The target was dynein light chain from Eucestoda, possibly a single domain of it.

Target sequence: MNRKDSGSDSDSGMKVNVRSSDMPEAQQKEAAKVIAEALSIHTKETQVAKTIKSHFDEKYGRAWHCIVGKHFAGYVTHEQNTFMHAHIGNVSVMLFKTSS

Starting nanobody, numbered sequentially along the chain: QVQLVETGGGLVQTGGSLRLSCKASGRTSSIGITGWFRQAPGKERDFVAKITSSGGSTTYADSVKGRFTISRDNASNMVYLLMNNLKPEDTAVYYCAALDIDIDNTYSPSYYDYWGQGTQVTVSS

Folding the sequences together gives this model.
Amino acid sequence: MNRKDSGSDSDSGMKVNVRSSDMPEAQQKEAAKVIAEALSIHTKETQVAKTIKSHFDEKYGRAWHCIVGKHFAGYVTHEQNTFMHAHIGNVSVMLFKTSS
Amino acid sequence: QVQLVETGGGLVQTGGSLRLSCKASGRTSSIGITGWFRQAPGKERDFVAKITSSGGSTTYADSVKGRFTISRDNASNMVYLLMNNLKPEDTAVYYCAALDIDIDNTYSPSYYDYWGQGTQVTVSS
Repeated sequence: MNRKDSGSDSDSGMKVNVRSSDMPEAQQKEAAKVIAEALSIHTKETQVAKTIKSHFDEKYGRAWHCIVGKHFAGYVTHEQNTFMHAHIGNVSVMLFKTSS
Repeated sequence: QVQLVETGGGLVQTGGSLRLSCKASGRTSSIGITGWFRQAPGKERDFVAKITSSGGSTTYADSVKGRFTISRDNASNMVYLLMNNLKPEDTAVYYCAALDIDIDNTYSPSYYDYWGQGTQVTVSS
């Protein structure tokens, strides 16, 4: 998503396609909402990633990591029940926690 | 917030049909997914069908595939569940539920934030 001004995009809301996750259902829903909101506010991928990471650090403690981009691969070690990889349109978001 | 009201329940013979309606009011533009669940006496609420607000993608529980059809009318904020070829095991209270994000794999009631009061469907043998 490359705009914040609600231009000609015809989607009535963001669809979050969960590609892979070990989060409990409630946390997946929270993560999806946080991701969708960050993408609606920011056009820069680094600001999207920072917003998502900061939310999770504040709520659940450090250290969360977030990668945002249109084309990447990732292979990470993470704490149990903290990983989510999702697609929103052509944007991919990977979110997970490691020990601080 | 969002309020949901179900109508259309009732008594019907085996093999019969019913159409349930779910009227949404309030902040309806925030709804990403609307689903139908059912609860038979002494059982947990089980997933029946869901429809996305964007694109109209539908998903059904295996036990109702080919018999039930979920549909929506965005202009009226209505979601429908057409139930054909009803069986006694379909007897339950049917609930409409809504979730304010379009996320896949939302089969558990715990995903859904808003619920209607339910409407009884009784299928007589």

All the structures and outcomes described here were predicted by computer, and none was checked at the bench.

## Mutant 1: position 111

With phenylalanine in place of Tyr111, in the nanobody's CDR3 loop, the modelled interaction got stronger than that of the starting design. Both rings lay against the target's helical residues Glu25 and Lys29, and the backbone at 111 kept its hydrogen bond to Lys29. These unchanged contacts did not explain the gain, though the tyrosine hydroxyl may have been costly to strip of water. This mutant became the current lead.

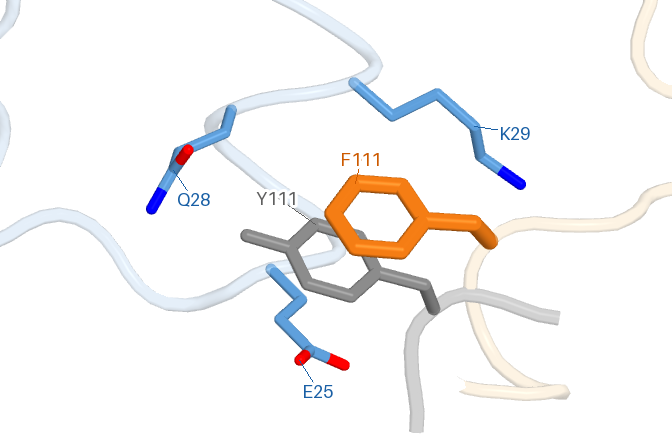
Phenylalanine (new, orange) in place of Tyr111 (old, gray), with target residues Glu25, Gln28 and Lys29 in blue. Only one of the repeated predictions is pictured each time, with dashes for its possible hydrogen bonds; some don't hold up in repeat predictions, and the text doesn't count them.

## Mutant 2: positions 102 and 108

Threonine in place of both Asp102 and Ser108, in CDR3, came out behind the current lead in the prediction. Like the aspartate, Thr102 rested on target Lys15 and made a main-chain hydrogen bond with target Val16. Thr108 preserved serine's hydrogen bond to target Glu25 and added some packing there. Losing a negative charge beside a lysine was a plausible cost, but the two substitutions could not be judged separately.

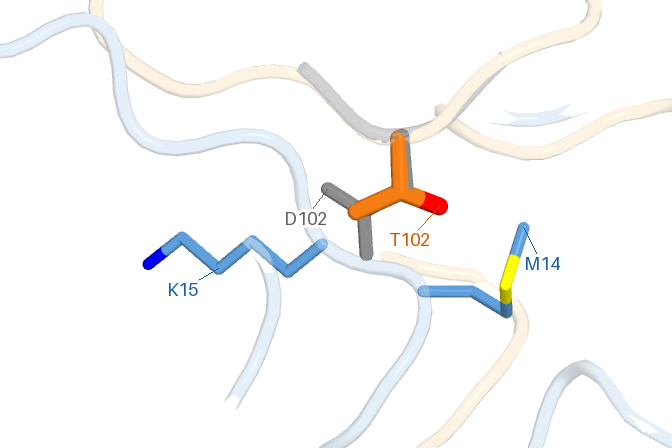
Threonine in place of Asp102 near target Met14 and Lys15, with the old binder overlaid on the new pose.

## Mutant 3: position 108

Tyrosine in place of Ser108 was predicted to be very harmful. The serine had offered a hydrogen bond to target Glu25, whereas the mutant could not be placed reliably on the target. Tyrosine also has a hydroxyl, but carries it at the far end of a bulky ring, probably too far out for this spot.

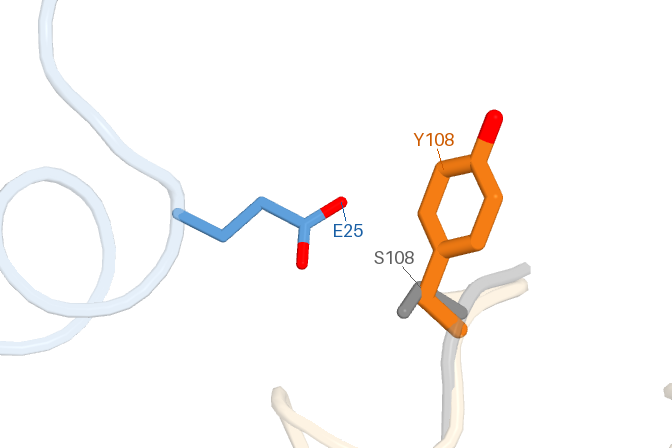
Tyrosine in place of Ser108, with target Glu25.

## Mutant 4: positions 108 and 112

Asparagine in place of Ser108, together with methionine in place of Tyr112 in the same loop, fell far behind in the prediction. In the current lead, Ser108 bonded to target Glu25 while Tyr112 only grazed target Lys29. The mutant had no trustworthy pose to compare. The result fitted a preference for a small residue at 108, although losing the ring at 112 might also have unsettled CDR3.

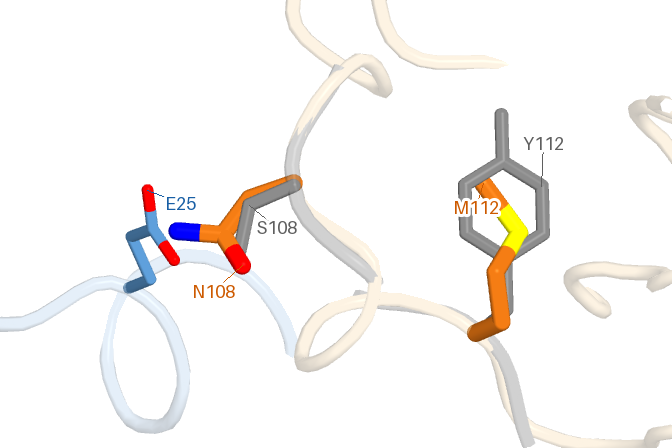
Asparagine in place of Ser108 and methionine in place of Tyr112, overlaid on the earlier design's pose, with target Glu25.

## Mutant 5: position 53

In CDR2, arginine in place of Ser53 was predicted to be harmless, with no real advantage. Neither residue made a lasting contact with the target, which probably explained why so large a change in size and charge mattered so little. The current lead kept its serine.

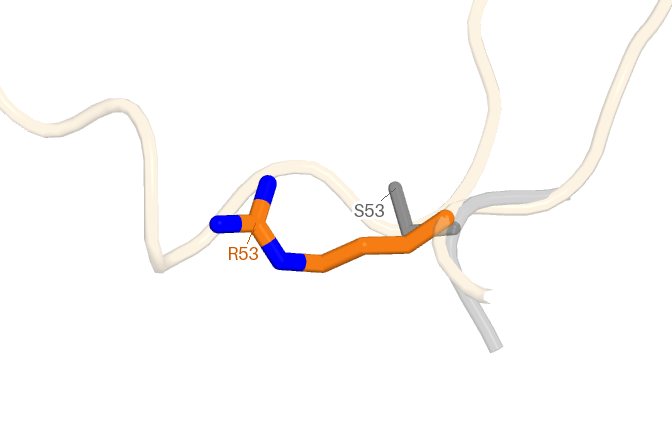
Arginine in place of Ser53, with the old binder overlaid on the new pose and no target residue near enough to draw.

## Mutant 6: positions 101 and 111

Valine in place of Ile101 and tyrosine in place of Phe111 made the modelled interaction much weaker. Ile101, in CDR3, had nestled between Val16 on a target strand and Ala32 and Lys33 on the helix, while Phe111 covered target Glu25 and Lys29. No dependable pose emerged for the mutant. Valine, one carbon smaller, may have underfilled that space, but the return to the less favored tyrosine prevented assigning it the whole loss.

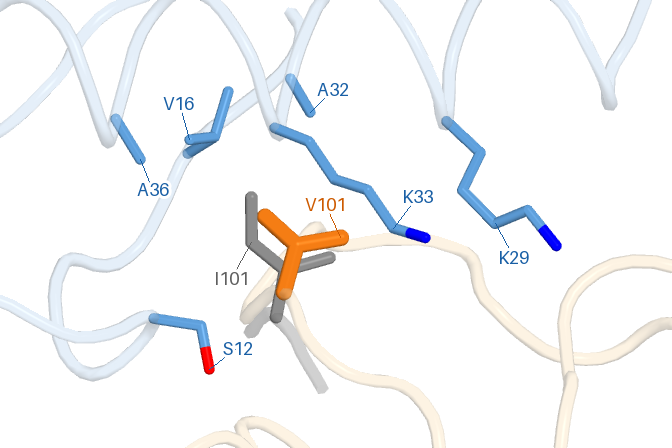
Valine in place of Ile101, among target Ser12, Val16, Lys29, Ala32, Lys33 and Ala36.

## Mutant 7: position 111

Aspartate in place of Phe111 was far inferior to the current lead by the score. The ring had lain across target Glu25 and Lys29, and without it the nanobody's placement became uncertain. A short carboxylate offers little surface to the aliphatic stems of those side chains, and it would probably also be repelled by Glu25.

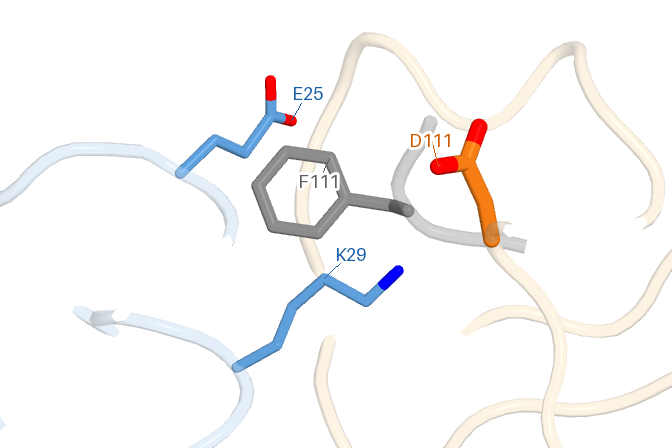
Aspartate in place of Phe111, with target Glu25 and Lys29.

## Mutant 8: positions 104 and 107

Asparagine in place of both Asp104 and Tyr107, in CDR3, came out ahead in the prediction. Asp104 had touched target Asn17 and shared a main-chain hydrogen bond with target Val16. Asn104 kept both contacts, added hydrogen bonds to Asn17 and the backbone of target Val18, and also leaned against Val18. An amide can donate hydrogen bonds as well as accept them, which may have suited this strand better than a carboxylate.

Position 107 had no persistent target contact before or after. The contacts therefore pointed toward 104, but an effect of 107 on loop shape could not be excluded. Both substitutions passed into the current lead.

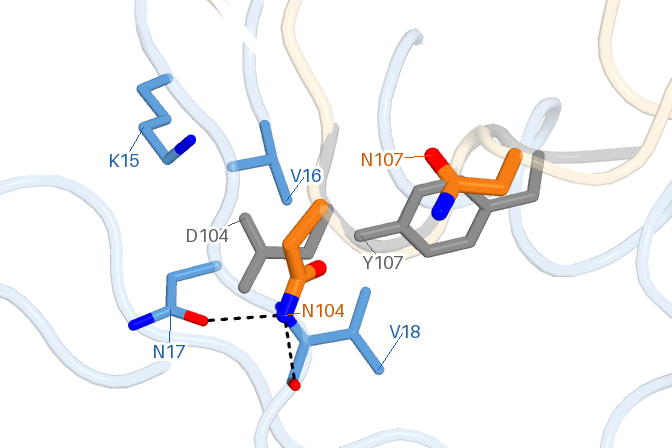
Asparagine in place of both Asp104 and Tyr107, with target Lys15, Val16, Asn17 and Val18.

## Mutant 9: positions 103 and 111

Tryptophan in place of Ile103, paired with lysine in place of Phe111, was predicted to do great harm. Ile103, in CDR3, had sat against target Val18 and Ala32, and Phe111 against target Glu25 and Lys29. The mutant settled into no convincing pose. Tryptophan may have been too large to fit between strand and helix, and lysine would have brought a positive charge near Lys29; either could have been responsible.

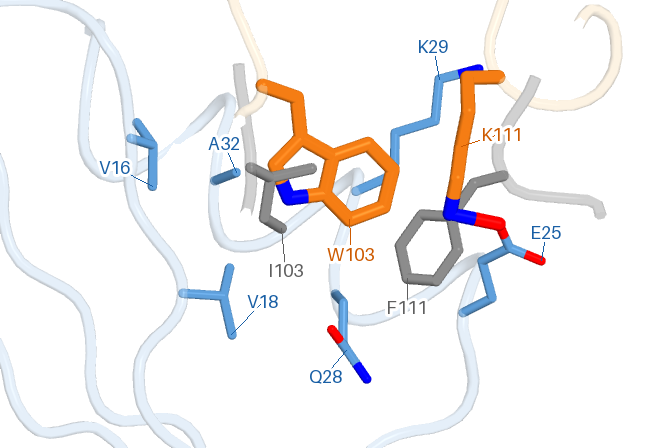
Tryptophan in place of Ile103 and lysine in place of Phe111, with target Val16, Val18, Glu25, Gln28, Lys29 and Ala32.

## Mutant 10: position 111

Leucine in place of Phe111 weakened the modelled interaction. The backbone hydrogen bond to target Lys29 survived, but the side chain now met target Glu25 and Ala26 rather than Glu25 and Lys29. The nanobody shifted, losing the hydrogen bond from its Ser110 to Glu25 and the salt bridge from its Asp113 to target Lys33. Hydrophobicity alone apparently could not replace the broad, flat ring.

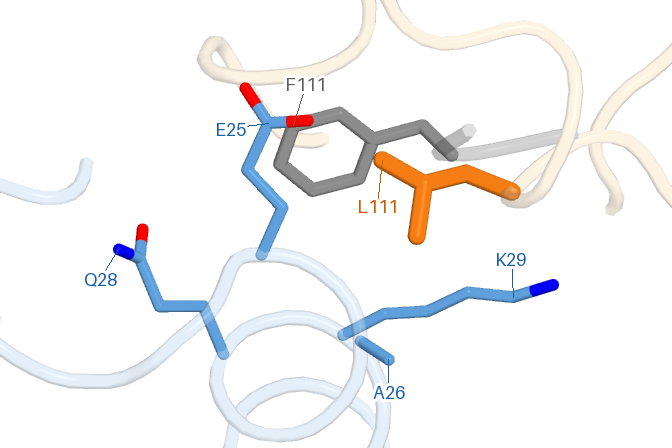
Leucine in place of Phe111, beside target Glu25, Ala26, Gln28 and Lys29.

## Mutant 11: position 102

Glutamine in place of Asp102 trailed the current lead in the prediction. The contact with target Lys15 and the main-chain bond to target Val16 both persisted, although the nanobody moved on the target. Asp102 formed no salt bridge in the current lead at this stage, so any benefit of its charge would presumably have come from a looser attraction to Lys15.

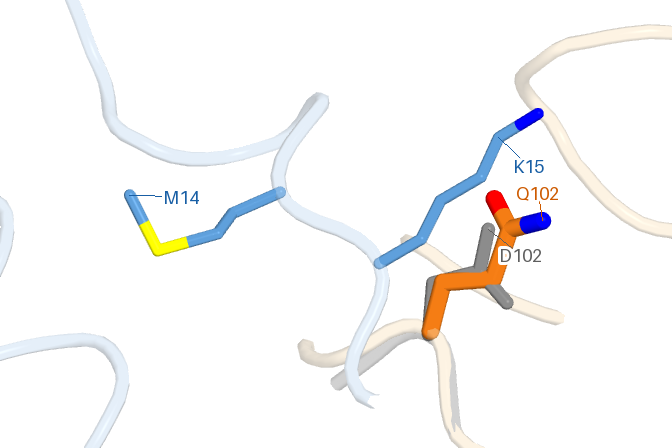
Glutamine in place of Asp102, near target Met14 and Lys15.

## Mutant 12: position 54

Arginine in place of Ser54, in CDR2, left the modelled interaction about as strong as before. The serine had rested against target Ser12, while the arginine merely brushed target Asp11 and Met14, forming no salt bridge with the aspartate. This edge of the interface seemed to contribute little, and the substitution was not kept.

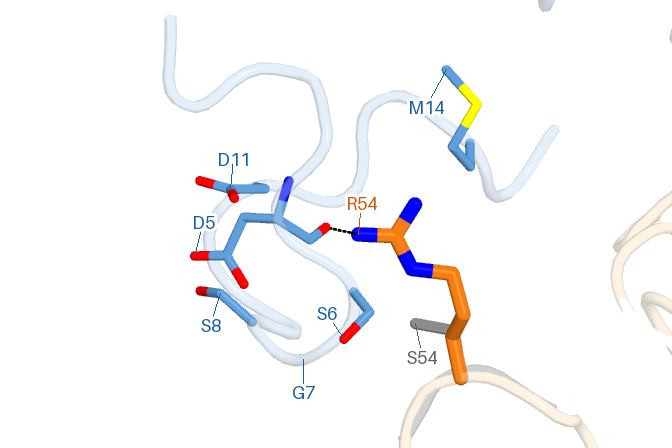
Arginine in place of Ser54, with target Asp5, Ser6, Gly7, Ser8, Asp11 and Met14 and the old binder overlaid on the new pose.

## Mutant 13: position 103

Leucine in place of Ile103 was predicted to be helpful. Isoleucine had contacted target Val18 and Ala32; leucine kept Ala32 and exchanged Val18 for Val16. The two side chains are the same size, but leucine branches one carbon farther from the backbone, so the gain probably reflected a better fit between strand and helix. This mutant became the current lead, and its model also showed a salt bridge from binder Asp102 to target Lys15.

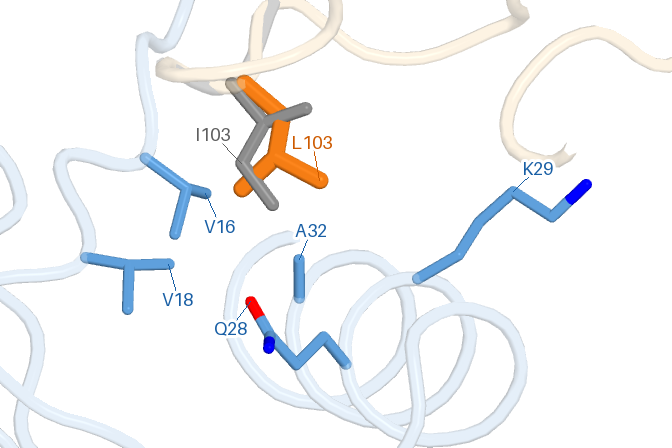
Leucine in place of Ile103, among target Val16, Val18, Gln28, Lys29 and Ala32.

## Mutant 14: position 102

With isoleucine in place of Asp102, the modelled interaction got much weaker. Isoleucine retained the main-chain bond to target Val16 and the packing against target Lys15, and even reached target Asp11, but the salt bridge to Lys15 was gone. Nonpolar bulk between charged residues seemed a poor trade for a carboxylate, consistent with the setbacks in the mutants carrying threonine or glutamine here.

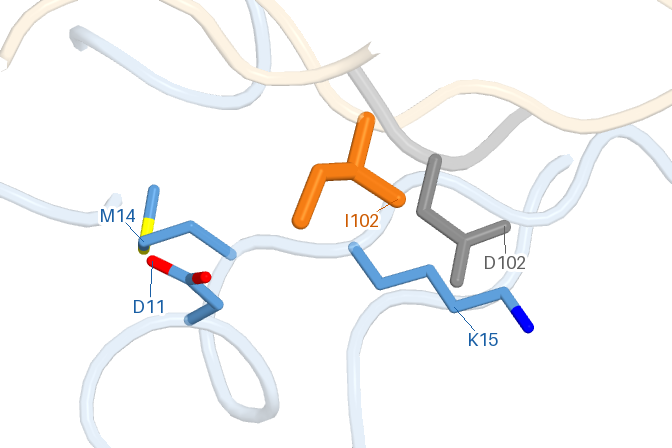
Isoleucine in place of Asp102, with target Asp11, Met14 and Lys15.

## Mutant 15: position 111

Leucine in place of Phe111, now alongside Leu103, came out behind in the prediction. In the current lead the ring lay on target Glu25; leucine touched both Glu25 and target Lys29 and kept the backbone bond to the latter. Elsewhere, binder Leu103 gained a contact with Lys29, but binder Asp102 lost its salt bridge to target Lys15. Leucine at 111 had again come with lost polar contacts elsewhere, suggesting that the ring helped seat the whole loop.

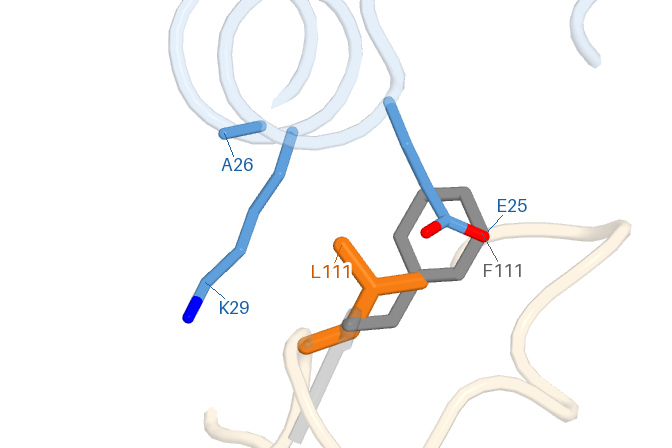
Leucine in place of Phe111, with target Glu25, Ala26 and Lys29.

## Mutant 16: positions 104 and 111

Aspartate in place of Asn104 and tyrosine in place of Phe111, both returns to starting residues, gave a mutant far inferior by the score. Asp104 kept the hydrogen bonds to target Val16, Asn17 and Val18, but no longer packed against Val18. Tyr111 reproduced the phenylalanine's contacts with target Glu25 and Lys29. So small a change in contacts did not explain so large a drop, though its direction agreed with the earlier results at these positions.

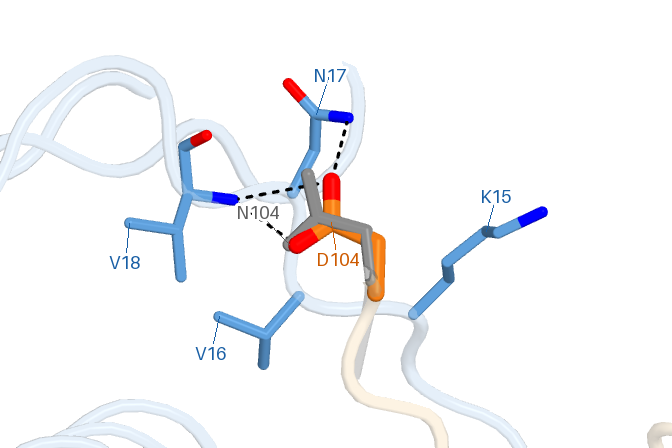
Aspartate in place of Asn104, along target Lys15, Val16, Asn17 and Val18.

## Mutant 17: position 101

Leucine in place of Ile101 came out about level with the current lead in the prediction. It lay against the same target residues, Val16, Ala32 and Lys33, so this site apparently accepted either branching pattern. The salt bridge from binder Asp102 to target Lys15 disappeared at no evident cost, a caution against explaining other outcomes by that bond alone. Isoleucine was retained.

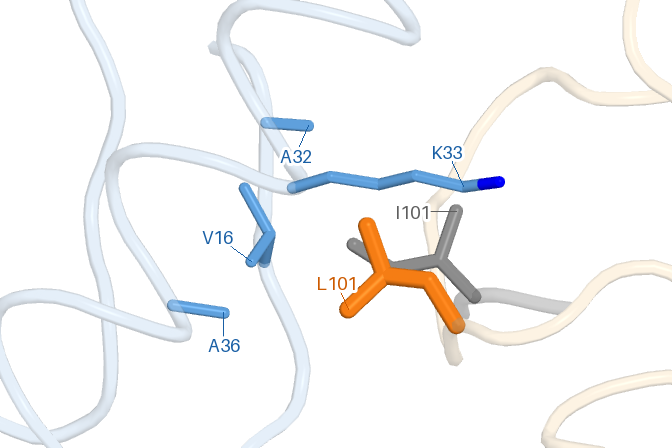
Leucine in place of Ile101, among target Val16, Ala32, Lys33 and Ala36.

## Mutant 18: position 111

Asparagine in place of Phe111 was predicted to be severely harmful. Phenylalanine had supplied packing against target Glu25 and a backbone bond to target Lys29, whereas the mutant's pose was too uncertain to interpret. Since a neutral amide fared badly just as aspartate had, loss of the large nonpolar surface seemed a better shared explanation than charge repulsion.

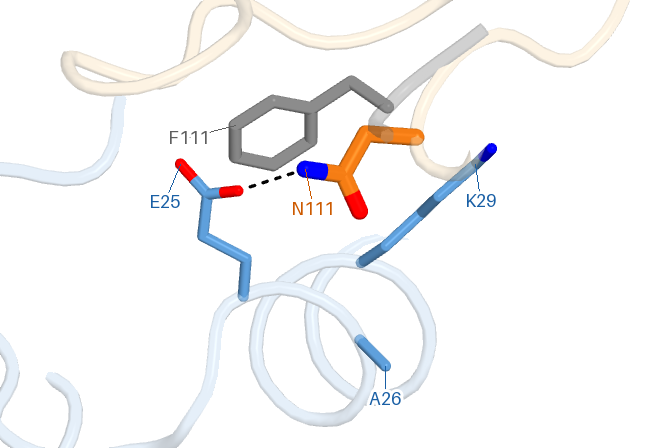
Asparagine in place of Phe111, with target Glu25, Ala26 and Lys29.

## The resulting design and the target's preferences

The best design overall was mutant 13, which carried leucine in place of Ile103, asparagine in place of both Asp104 and Tyr107, and phenylalanine in place of Tyr111. It came out far ahead of the starting nanobody in the prediction, and its interface was modelled with confidence.

Final sequence: QVQLVETGGGLVQTGGSLRLSCKASGRTSSIGITGWFRQAPGKERDFVAKITSSGGSTTYADSVKGRFTISRDNASNMVYLLMNNLKPEDTAVYYCAALDIDLNNTNSPSFYDYWGQGTQVTVSS

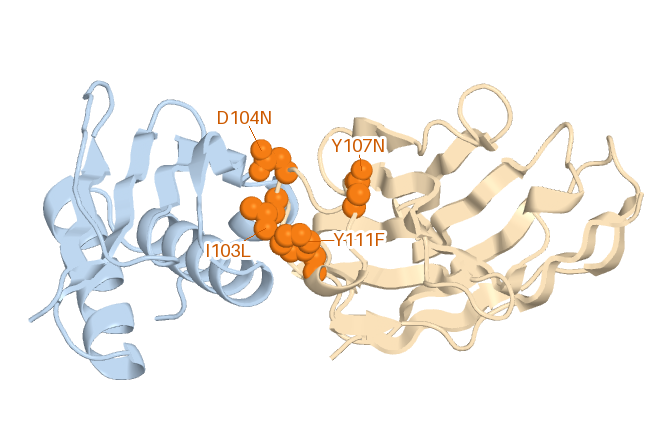
The whole final complex, with the target in pale blue, the binder in pale orange and the side chains that differ from the start as orange spheres.

The predictions favored a binder whose CDR3 ran along the target's strand from Val16 to Val18 while covering the helix from Glu25 to Lys33. Between those elements they favored medium-sized aliphatic side chains: isoleucine or leucine at binder position 101, and leucine at 103. On either side of 103, positions 102 and 104 made main-chain hydrogen bonds with target Val16. Aspartate did best at 102, beside target Lys15, and asparagine appeared preferable at 104, although it was never tested alone.

Against the helix, the predictions favored phenylalanine at 111 over every alternative tried. Around it, binder Ser108 and Ser110 hydrogen-bonded to target Glu25, binder Leu99 lay on target Lys29, and binder Asp113 paired with target Lys29 and Lys33. Of those binder positions only 108 was varied, and serine remained the best choice.

Arginine at 53 or 54 in CDR2 offered no predicted gain. The predictions argued against removing the negative charge at 102, putting a bulky residue at 108, or giving up the nonpolar ring at 111. Less certainly, because the evidence came from paired substitutions, they also argued against shrinking 101 or enlarging 103.